The target is a DUF2132 domain-containing protein: MHHDPLHGVKLAEILTLLEKTLGWKTMGETLNINCFINHPRLKSSLTFLRKTPWARTKVEILYLKTFHAHHPATKKLVRNLIEQKKNNTPQKAPEADTFNWPNLKNK

The starting binder is an antibody Fv: VH: QVQLVQSGAEVKKPGASVKVSCKASGYDFIYTLMHWVRQAPGQRLEWMGDIVVITGSAGYNQKFKGRVTITRDTSASTAYMELSSLRSEDTAVYYCARLKNFVLASWGQGTLVTVSS VL: DIVMTQSPLSLPVTPGEPASISCRSRQSLQEDDGIIKLAWYLQKPGQSPQLLIYKASDRASGVPDRFSGSGSGTDFTLKISRVEAEDVGVYYCFQYASPPLTFGGGTKLEIK

Structure prediction before any mutation:
């Protein structure tokens, strides 16, 4: 039973409202998301968020706290998203690549 | 050049209501929150509540439970705070303040409301 | 409610000398994001409050660098390196970590 402020809301709408309200710099500093700080653009930021669940969850939490702070479902939704973020945040960045020797048989 | 211009001072009797207005200019009114803070003579600042301007959703300090109503008119770039069932203890200067960077960055000039018999 | 306690209540200062104001919160003001939700305001006589410091240590636009904030957890300090006559007024700390938002009791800075 999900009558919540996230239902039916497109990620592009969330990002547009947040950007108009807080600006890219404030978003990037608050969320610790570099693509909002370094040459931010709507299209590239959407692409990043669609591929990056932990970052998308941070954005959804900020949206709820910014625009739906007084909605009765918000506290529970934020708590659930925090739990989801903990499960989806990579505990290990992709390891620094070890040097890979060229495959001598492949040409 | 953000400006928050509040309505003028008011004198009220106990039991009446007062509605203070706060007209905003110099920024995009709908993409922020407006807060209301009061200060009784010689006392600290006291937060009353806020409104999410784009949605119209308001939240209140429980101390004022049921006596305060915060609204806005987006076409007039104006926020309102109404305090009902006035008591002498409600004598205070009432401020609107705009949220920026999660803090109350710009303040109106204040509206003195005097409640006396 | 997060109680905010300031000291001293009154602070007479000779012009050109430093001043220091303490603020203590009943609860930590540090959020999961690592951001400290503590601000300082100055209310000059007859005026609205004006923002000096936010995030415990970040100066607001136009605030002179003689004002600095520090602290973490529950213990915060505002310092003025050289007090000027225009600095007279009441200083308030303010927490924006948890509703209801709350202010300290104020510290009146005055020239002696």
């Amino acid at each position: 039973m999900h009558h919540d402020p996230l239902h039916g809301v497109k990620l592009a709408e969330i990002l547009t409202l947040l950007e108009k309200t807080l600006g890219w710099k404030t978003m990037g500093e608050t969320l610790n998301i570099n693509c909002f700080i370094n040459h931010p653009r709507l299209k590239s930021s959407l692409t990043f968020l669609r591929k990056t669940p932990w970052a998308r969850t941070k954005v959804e939490i900020l949206y709820l706290k910014t625009f739906h702070a007084h909605h009765p479902a918000t506290k529970k939704l934020v708590r659930n998203l925090i739990e989801q973020k903990k499960n989806n945040t990579p505990q290990k960045a992709p390891e620094a690549d070890t040097f890979n020797w060229p495959n001598l048989k492949n040409k | 050049q953000v400006q928050l211009v509040q309505s003028g001072a008011e004198v009220k009797k106990p039991g009446a209501s007062v509605k203070v207005s706060c007209k905003a200019s110099g920024y995009d009114f709908i993409y922020t929150l407006m807060h209301w803070v009061r200060q009784a003579p010689g006392q600290r600042l006291e937060w009353m509540g806020d409104i999410v301007v784009i949605t119209g959703s308001a939240g209140y300090n429980q101390k004022f439970k049921g006596r305060v109503t915060i609204t806005r008119d987006t076409s007039a770039s104006t926020a309102y705070m109404e305090l009902s069932s006035l008591r002498s203890e409600d004598t205070a200067v009432y401020y609107c303040a705009r949220l920026k960077n999660f803090v109350l960055a710009s303040w109106g000039q204040g509206t003195l409301v005097t409640v006396s018999s | 409610d997060i109680v905010m306690t300031q000291s001293p209540l009154s602070l007479p200062v000779t012009p050109g000398e430093p001043a220091s104001i303490s603020c203590r919160s009943r609860q930590s003001l540090q959020e999961d994001d690592g951001i400290i939700k503590l601000a300082w305001y100055l209310q000059k006589p007859g005026q609205s409050p004006q923002l000096l410091i936010y995030k415990a240590s970040d100066r607001a636009s136009g605030v002179p660098d003689r004002f600095s904030g520090s602290g973490s957890g529950t213990d915060f300090t505002l310092k003025i390196s050289r007090v000027e006559a225009e600095d007279v007024g009441v200083y308030y700390c303010f927490q924006y970590a948890s509703p209801p938002l709350t202010f300290g009791g104020g510290t009146k800075l005055e020239i002696k």

The site is mostly helical. Heavy F102 rests on a largely nonpolar patch of target L22, T30 and L62, heavy V52 and I54 lean on target F67, and heavy Y31 lies against target K20 and T21. Polar contacts also reach target T26, E29 and the loop residue H70.

Binder residues are always marked heavy or light, and numbering runs sequentially along each chain. Nobody has measured binding here; all structures and outcomes come from a structure prediction model.

Would the binder do better or worse after swapping heavy D to H at position 50, where the CDR-H2 aspartate hydrogen-bonds to target H70? Worse, the model says. Histidine keeps a bond to target H70, but the pose shifts and heavy Y31 leaves target T21. A compact carboxylate is probably the better partner for that ring.

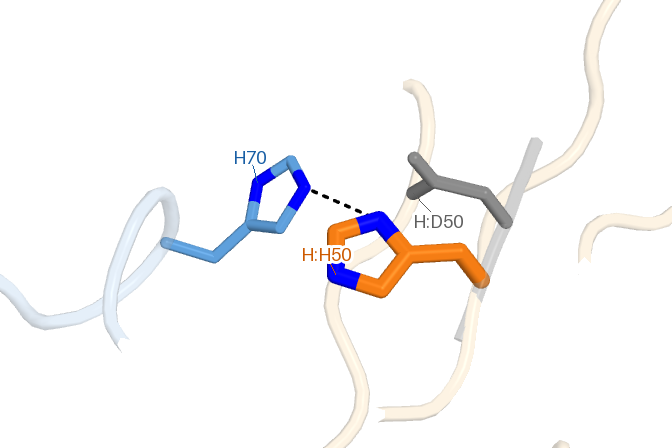
Heavy D to H at position 50 beside target H70, with the old side chain gray, the new one orange and target residues blue. Each close-up shows one of several predicted models, with close polar atoms joined by dashes; a bond that most other predictions lack is treated as absent in the text.

Heavy Y31 hydrogen-bonds to target K20, heavy S57 grazes target H70, and the heavy G59 backbone bonds to that histidine. Following heavy Y to W at position 31, S to T at 57 and G to H at 59, how does the design compare with the start? Predicted binding is far worse. No reliable pose emerges, so contacts cannot tell us which swap is responsible.

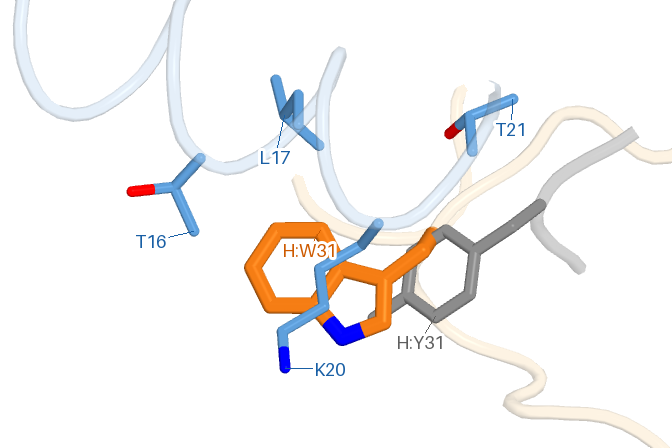
Heavy Y to W at position 31, near target K20 and T21.

Heavy F102 in CDR-H3 covers the nonpolar patch, and light I35 brushes target T30. True or false: heavy F to H at position 102 with light I to T at 35 would favor binding? False; the prediction strongly disfavors it. The model cannot place the binder with confidence. Both swaps add polarity, which may be costly beside the target's leucines.

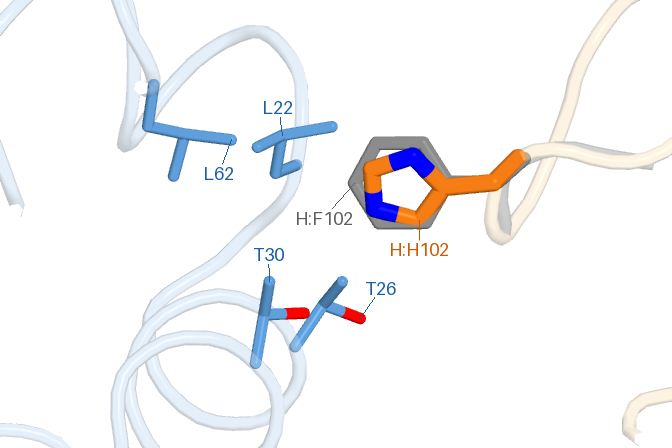
Heavy F to H at position 102, laid onto the earlier pose by target L22, T30 and L62.

Heavy V52 leans on target F67, while heavy S57 and A58 skim target H70. Can heavy V to I at position 52, S to W at 57 and A to L at 58 be regarded as beneficial? No, they are computed to be very detrimental. The placement becomes uncertain, perhaps because the added bulk crowds CDR-H2.

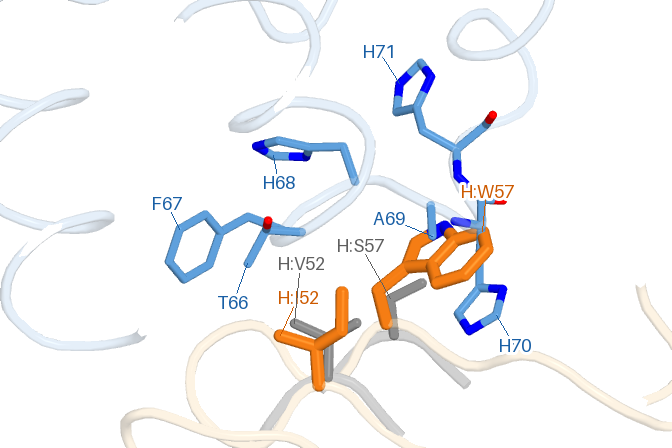
Heavy V to I at position 52 and S to W at 57, laid onto the earlier pose by target F67 and H70.

Is heavy A to G at position 58 deleterious, given that alanine only skims target H70? Yes, predicted binding drops. Glycine makes no lasting contact and the pose moves, possibly because the backbone is now looser.

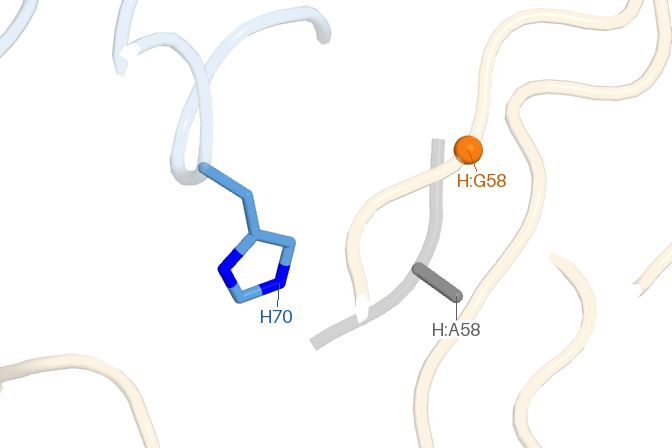
Heavy A to G at position 58, near target H70.

Heavy Y31 lies on target K20 and T21, and light D33 just reaches target T30. Would binding be better or worse after heavy Y to W at position 31 and light D to P at 33? Far worse, in the model, with no dependable pose. The larger ring may not fit, or proline may distort CDR-L1.

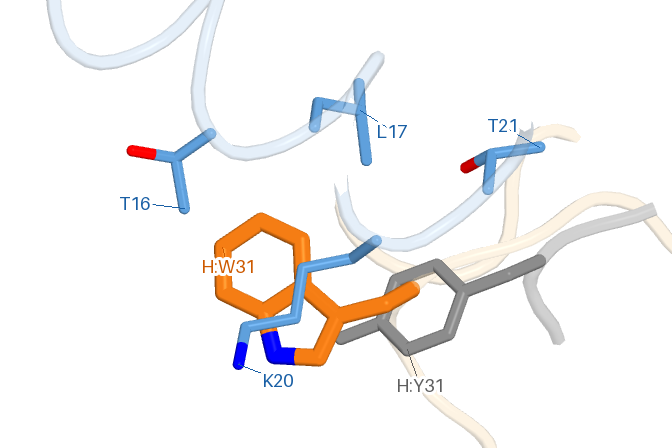
Heavy Y to W at position 31, beside target L17, K20 and T21.

Following heavy Y to L at position 31 and S to G at 57, which replace the partner of target K20 and a faint contact with target H70, how does the design compare with the start? It is expected to bind far worse, and its position is unresolved. Losing the tyrosine and loosening CDR-H2 are both plausible causes.

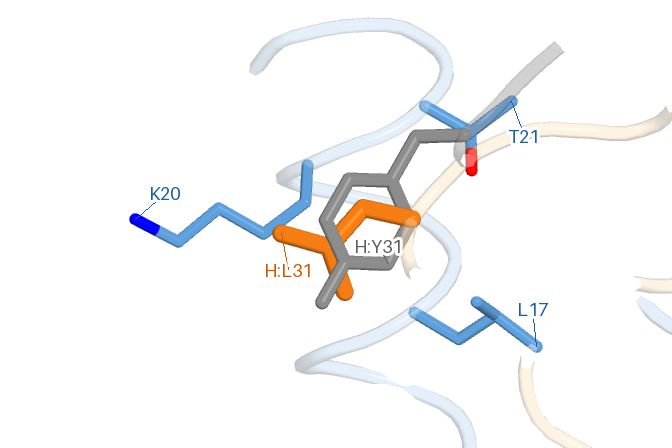
Heavy Y to L at position 31, near target L17, K20 and T21.

Heavy F102 sits on target L22, T30 and L62, while light P99 in CDR-L3 has no consistent contact. True or false: heavy F to L at position 102 with light P to L at 99 would favor binding? True, by prediction, and this design becomes the current lead.

Heavy L102 keeps the patch and adds target T26, while light L99 reaches target A69 and H70. Heavy L33 gains target F67 and framework heavy W47 gains target H70, though heavy Y31 leaves target T21 and heavy I54 leaves target F67. Better enclosure of the target loop may explain the gain, but neither swap can be credited alone.

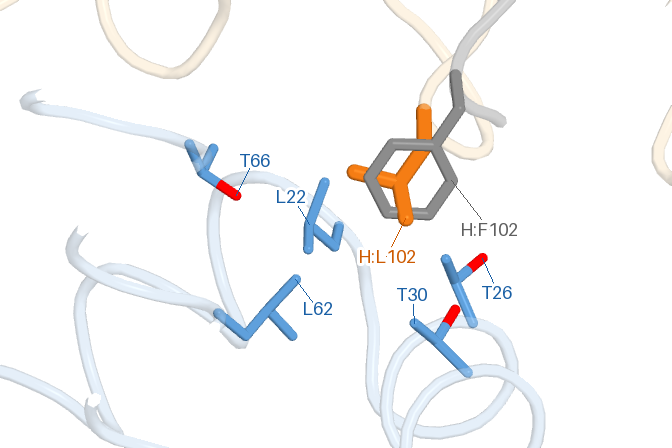
Heavy F to L at position 102, among target L22, T26, T30 and L62.

Now heavy Y31 rests on target L17 and K20, heavy D50 bonds to target H70, and light I35 meets target T30. Can heavy Y to V at position 31, heavy D to N at 50 and light I to V at 35 be called beneficial? No, they are predicted to do great harm. No convincing pose remains, perhaps because several separate footholds change at once.

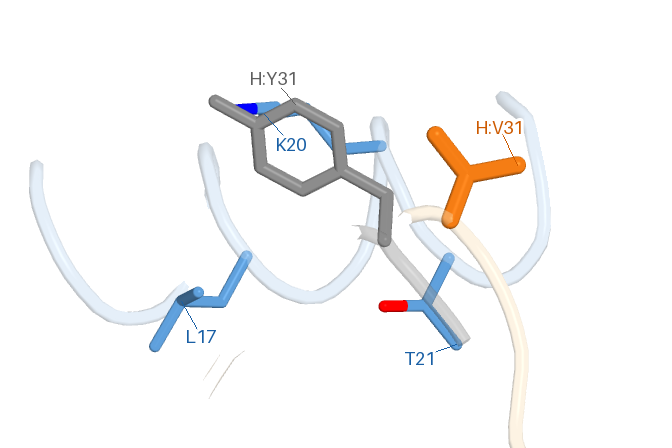
Heavy Y to V at position 31, near target L17 and K20.

Heavy T32 grazes target T21, heavy L33 covers target T66 and F67, and light I35 meets target T30. Is it deleterious to swap heavy T to K at position 32, heavy L to M at 33 and light I to L at 35? Yes, modelled binding is worse. Heavy K32 and the heavy Y31 backbone gain hydrogen bonds to target T21, but heavy M33 loses target T66 and light L35 scarcely reaches target T30. The lost packing seems to outweigh the new bonds.

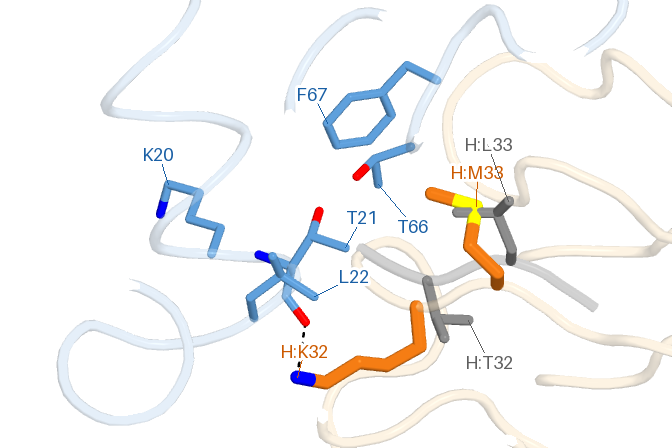
Heavy L to M at position 33 and T to K at 32, near target T21, T66 and F67.

Would binding be better or worse after heavy L to P at position 33 and I to M at 54, where the leucine covers target T66 and F67 and the isoleucine touches target L17? Far worse, the prediction says. Heavy M54 keeps target L17, but heavy P33 merely brushes target T66. Proline, short and restrictive to the backbone, is the likelier culprit, though it is not tested alone.

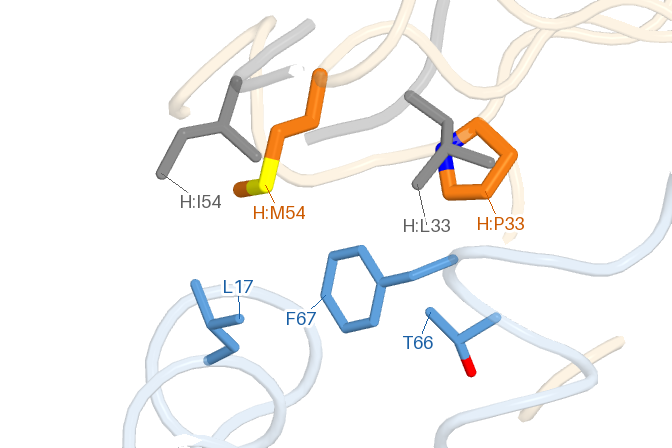
Heavy L to P at position 33 and I to M at 54, near target L17, T66 and F67.

Heavy Y31 rests on target L17 and K20, heavy T32 grazes target T21, and heavy L102 fills the nonpolar patch. Following heavy Y to T at position 31, T to G at 32 and L to F at 102, how does the design compare with the current lead? Computed binding is far worse.

Heavy T31 and F102 keep their predecessors' partners, while heavy G32 has none. The pose shifts and gains polar contacts, but heavy W47 loses target H70, light L99 loses target A69, and light E31 loses its salt bridge to target K65. The damage may therefore lie away from the swaps themselves.

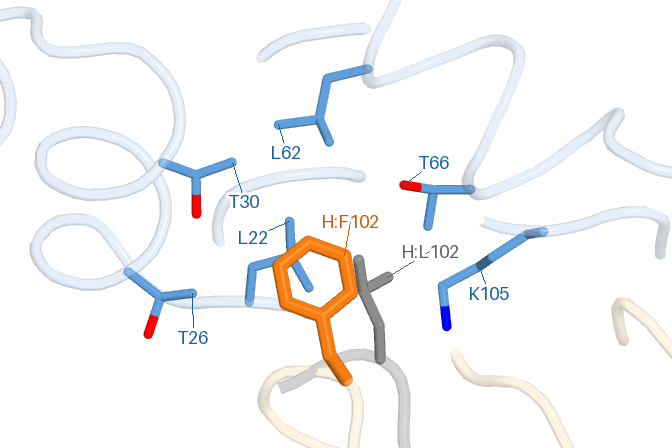
Heavy L to F at position 102, among target L22, T26, T30 and L62.

True or false: heavy L to N at position 33, replacing the side chain on target T66 and F67, would favor binding? False; predicted binding falls steeply. Asparagine bonds to the backbone of target T66, but the binder shifts, and heavy W47 and light L99 come off the target loop. Leucine's nonpolar shape apparently seats the binder in a way that a hydrogen bond cannot replace.

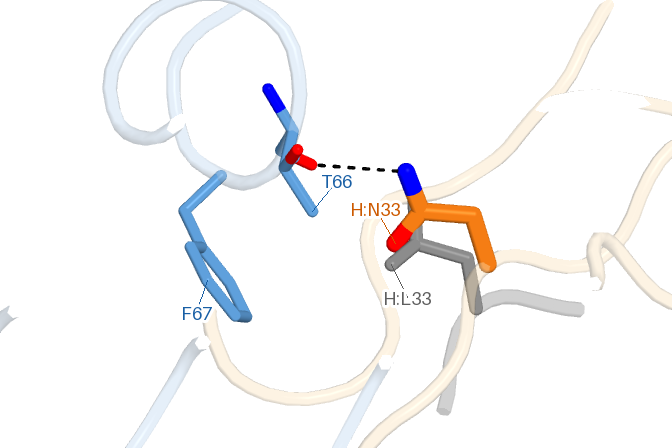
Heavy L to N at position 33, beside target T66 and F67.

Heavy Y31 touches target L17 and K20, light E31 pairs with target K65, and light D32 skims target I82. Can heavy Y to L at position 31, light E to A at 31 and light D to P at 32 be regarded as beneficial? No, the model finds them highly detrimental and gives no trustworthy pose. The missing ring, the missing charge or a stiffened loop could each contribute.

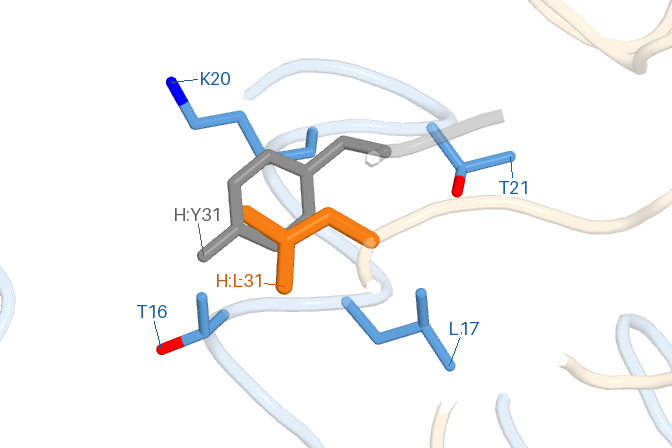
Heavy Y to L at position 31, beside target L17, K20 and T21.

Is light D to W at position 32 deleterious, where the CDR-L1 aspartate only skims target I82? No, it is predicted to be advantageous, and it joins the current lead. Tryptophan spreads across target L31, K58, I61, K65 and I82. Its broad ring probably suits these aliphatic residues and the hydrocarbon stems of the lysines, a surface that aspartate leaves largely unused.

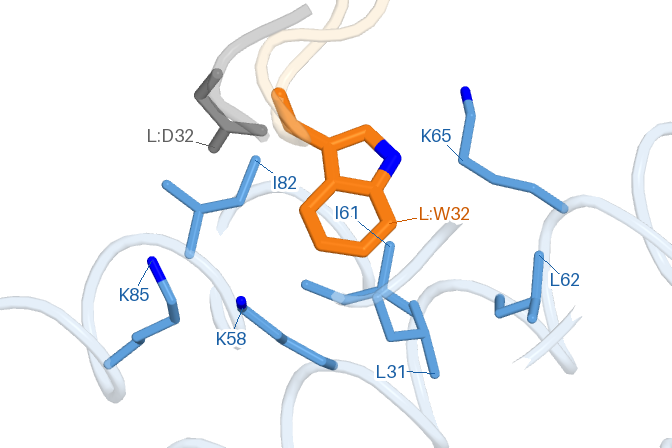
Light D to W at position 32, among target L31, K58, I61, K65 and I82.

Heavy V52 touches target F67, heavy L102 fills the nonpolar patch, and light K55 now only grazes target E29. Would binding be better or worse after heavy V to L at position 52, heavy L to M at 102 and light K to H at 55? Worse, as modelled. Heavy L52 keeps target F67, but light H55 makes no stable contact and heavy M102 retains only target T30. Uncovering target L22 and L62 is a likely cost.

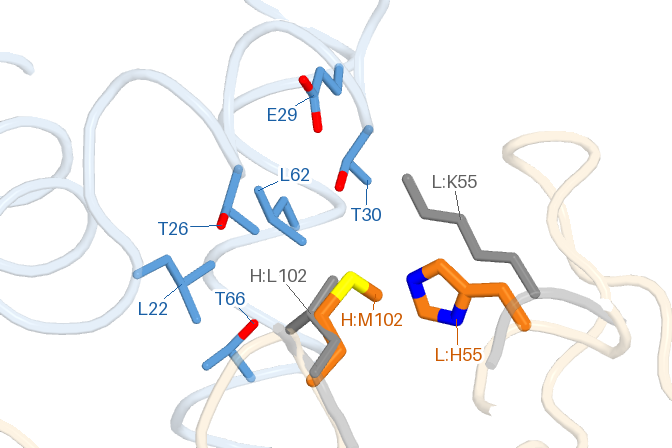
Heavy L to M at position 102 and light K to H at 55, near target L22, E29, T30 and L62.

Heavy T32 grazes target T21, heavy T55 has no regular partner, and light E31 forms a salt bridge with target K65. Following heavy T to A at position 32, heavy T to F at 55 and light E to D at 31, how does the design compare with the current lead? It is predicted to bind better, and all three swaps are kept.

Heavy F55 settles on target F67 and H68, and the heavy Y31 backbone bonds to target T21. Heavy A32 makes no lasting contact, and light D31 hardly reaches target K65. Heavy L33, heavy I54 and light W32 give up target F67, L17 and I82, respectively. The new aromatic packing plausibly outweighs these losses, although its share is not isolated.

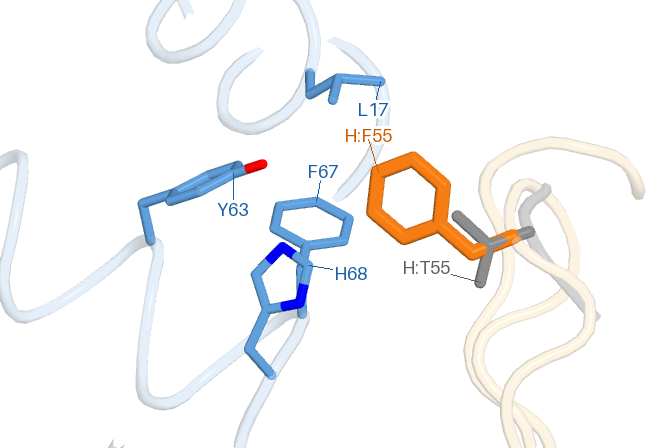
Heavy T to F at position 55, beside target F67 and H68.

This design is the best overall, with a confidently modelled interface and predicted binding far better than at the start: VH: QVQLVQSGAEVKKPGASVKVSCKASGYDFIYALMHWVRQAPGQRLEWMGDIVVIFGSAGYNQKFKGRVTITRDTSASTAYMELSSLRSEDTAVYYCARLKNLVLASWGQGTLVTVSS VL: DIVMTQSPLSLPVTPGEPASISCRSRQSLQDWDGIIKLAWYLQKPGQSPQLLIYKASDRASGVPDRFSGSGSGTDFTLKISRVEAEDVGVYYCFQYASLPLTFGGGTKLEIK

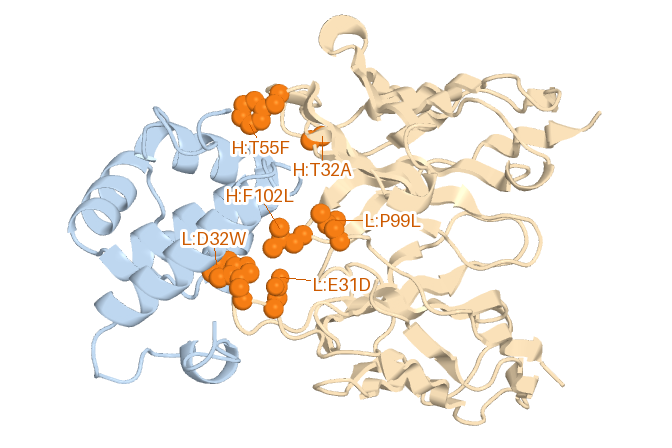
The whole final complex, with the target pale blue, the binder pale orange and side chains that differ from the start as orange spheres.

So what does this target want? The predictions favor broad nonpolar coverage: tryptophan at light 32 against target L31, I61 and the nearby lysines, and leucine at heavy 33 against target T66. Single swaps support both. Combined swaps favor leucine at heavy 102 on target L22 and L62, leucine at light 99 on target A69 and H70, and phenylalanine at heavy 55, which joins heavy V52 on target F67.

Around that packing, the favored design keeps polar links from heavy D50 to target H70, heavy N101 to target T26 and light K55 to target E29. It also keeps heavy Y31; every design that replaces it fares far worse, though always with other swaps present. The predictions argue against histidine at heavy 50, glycine at heavy 58 and trading nonpolar packing for a hydrogen bond. More tentatively, they discourage new prolines in the contact loops.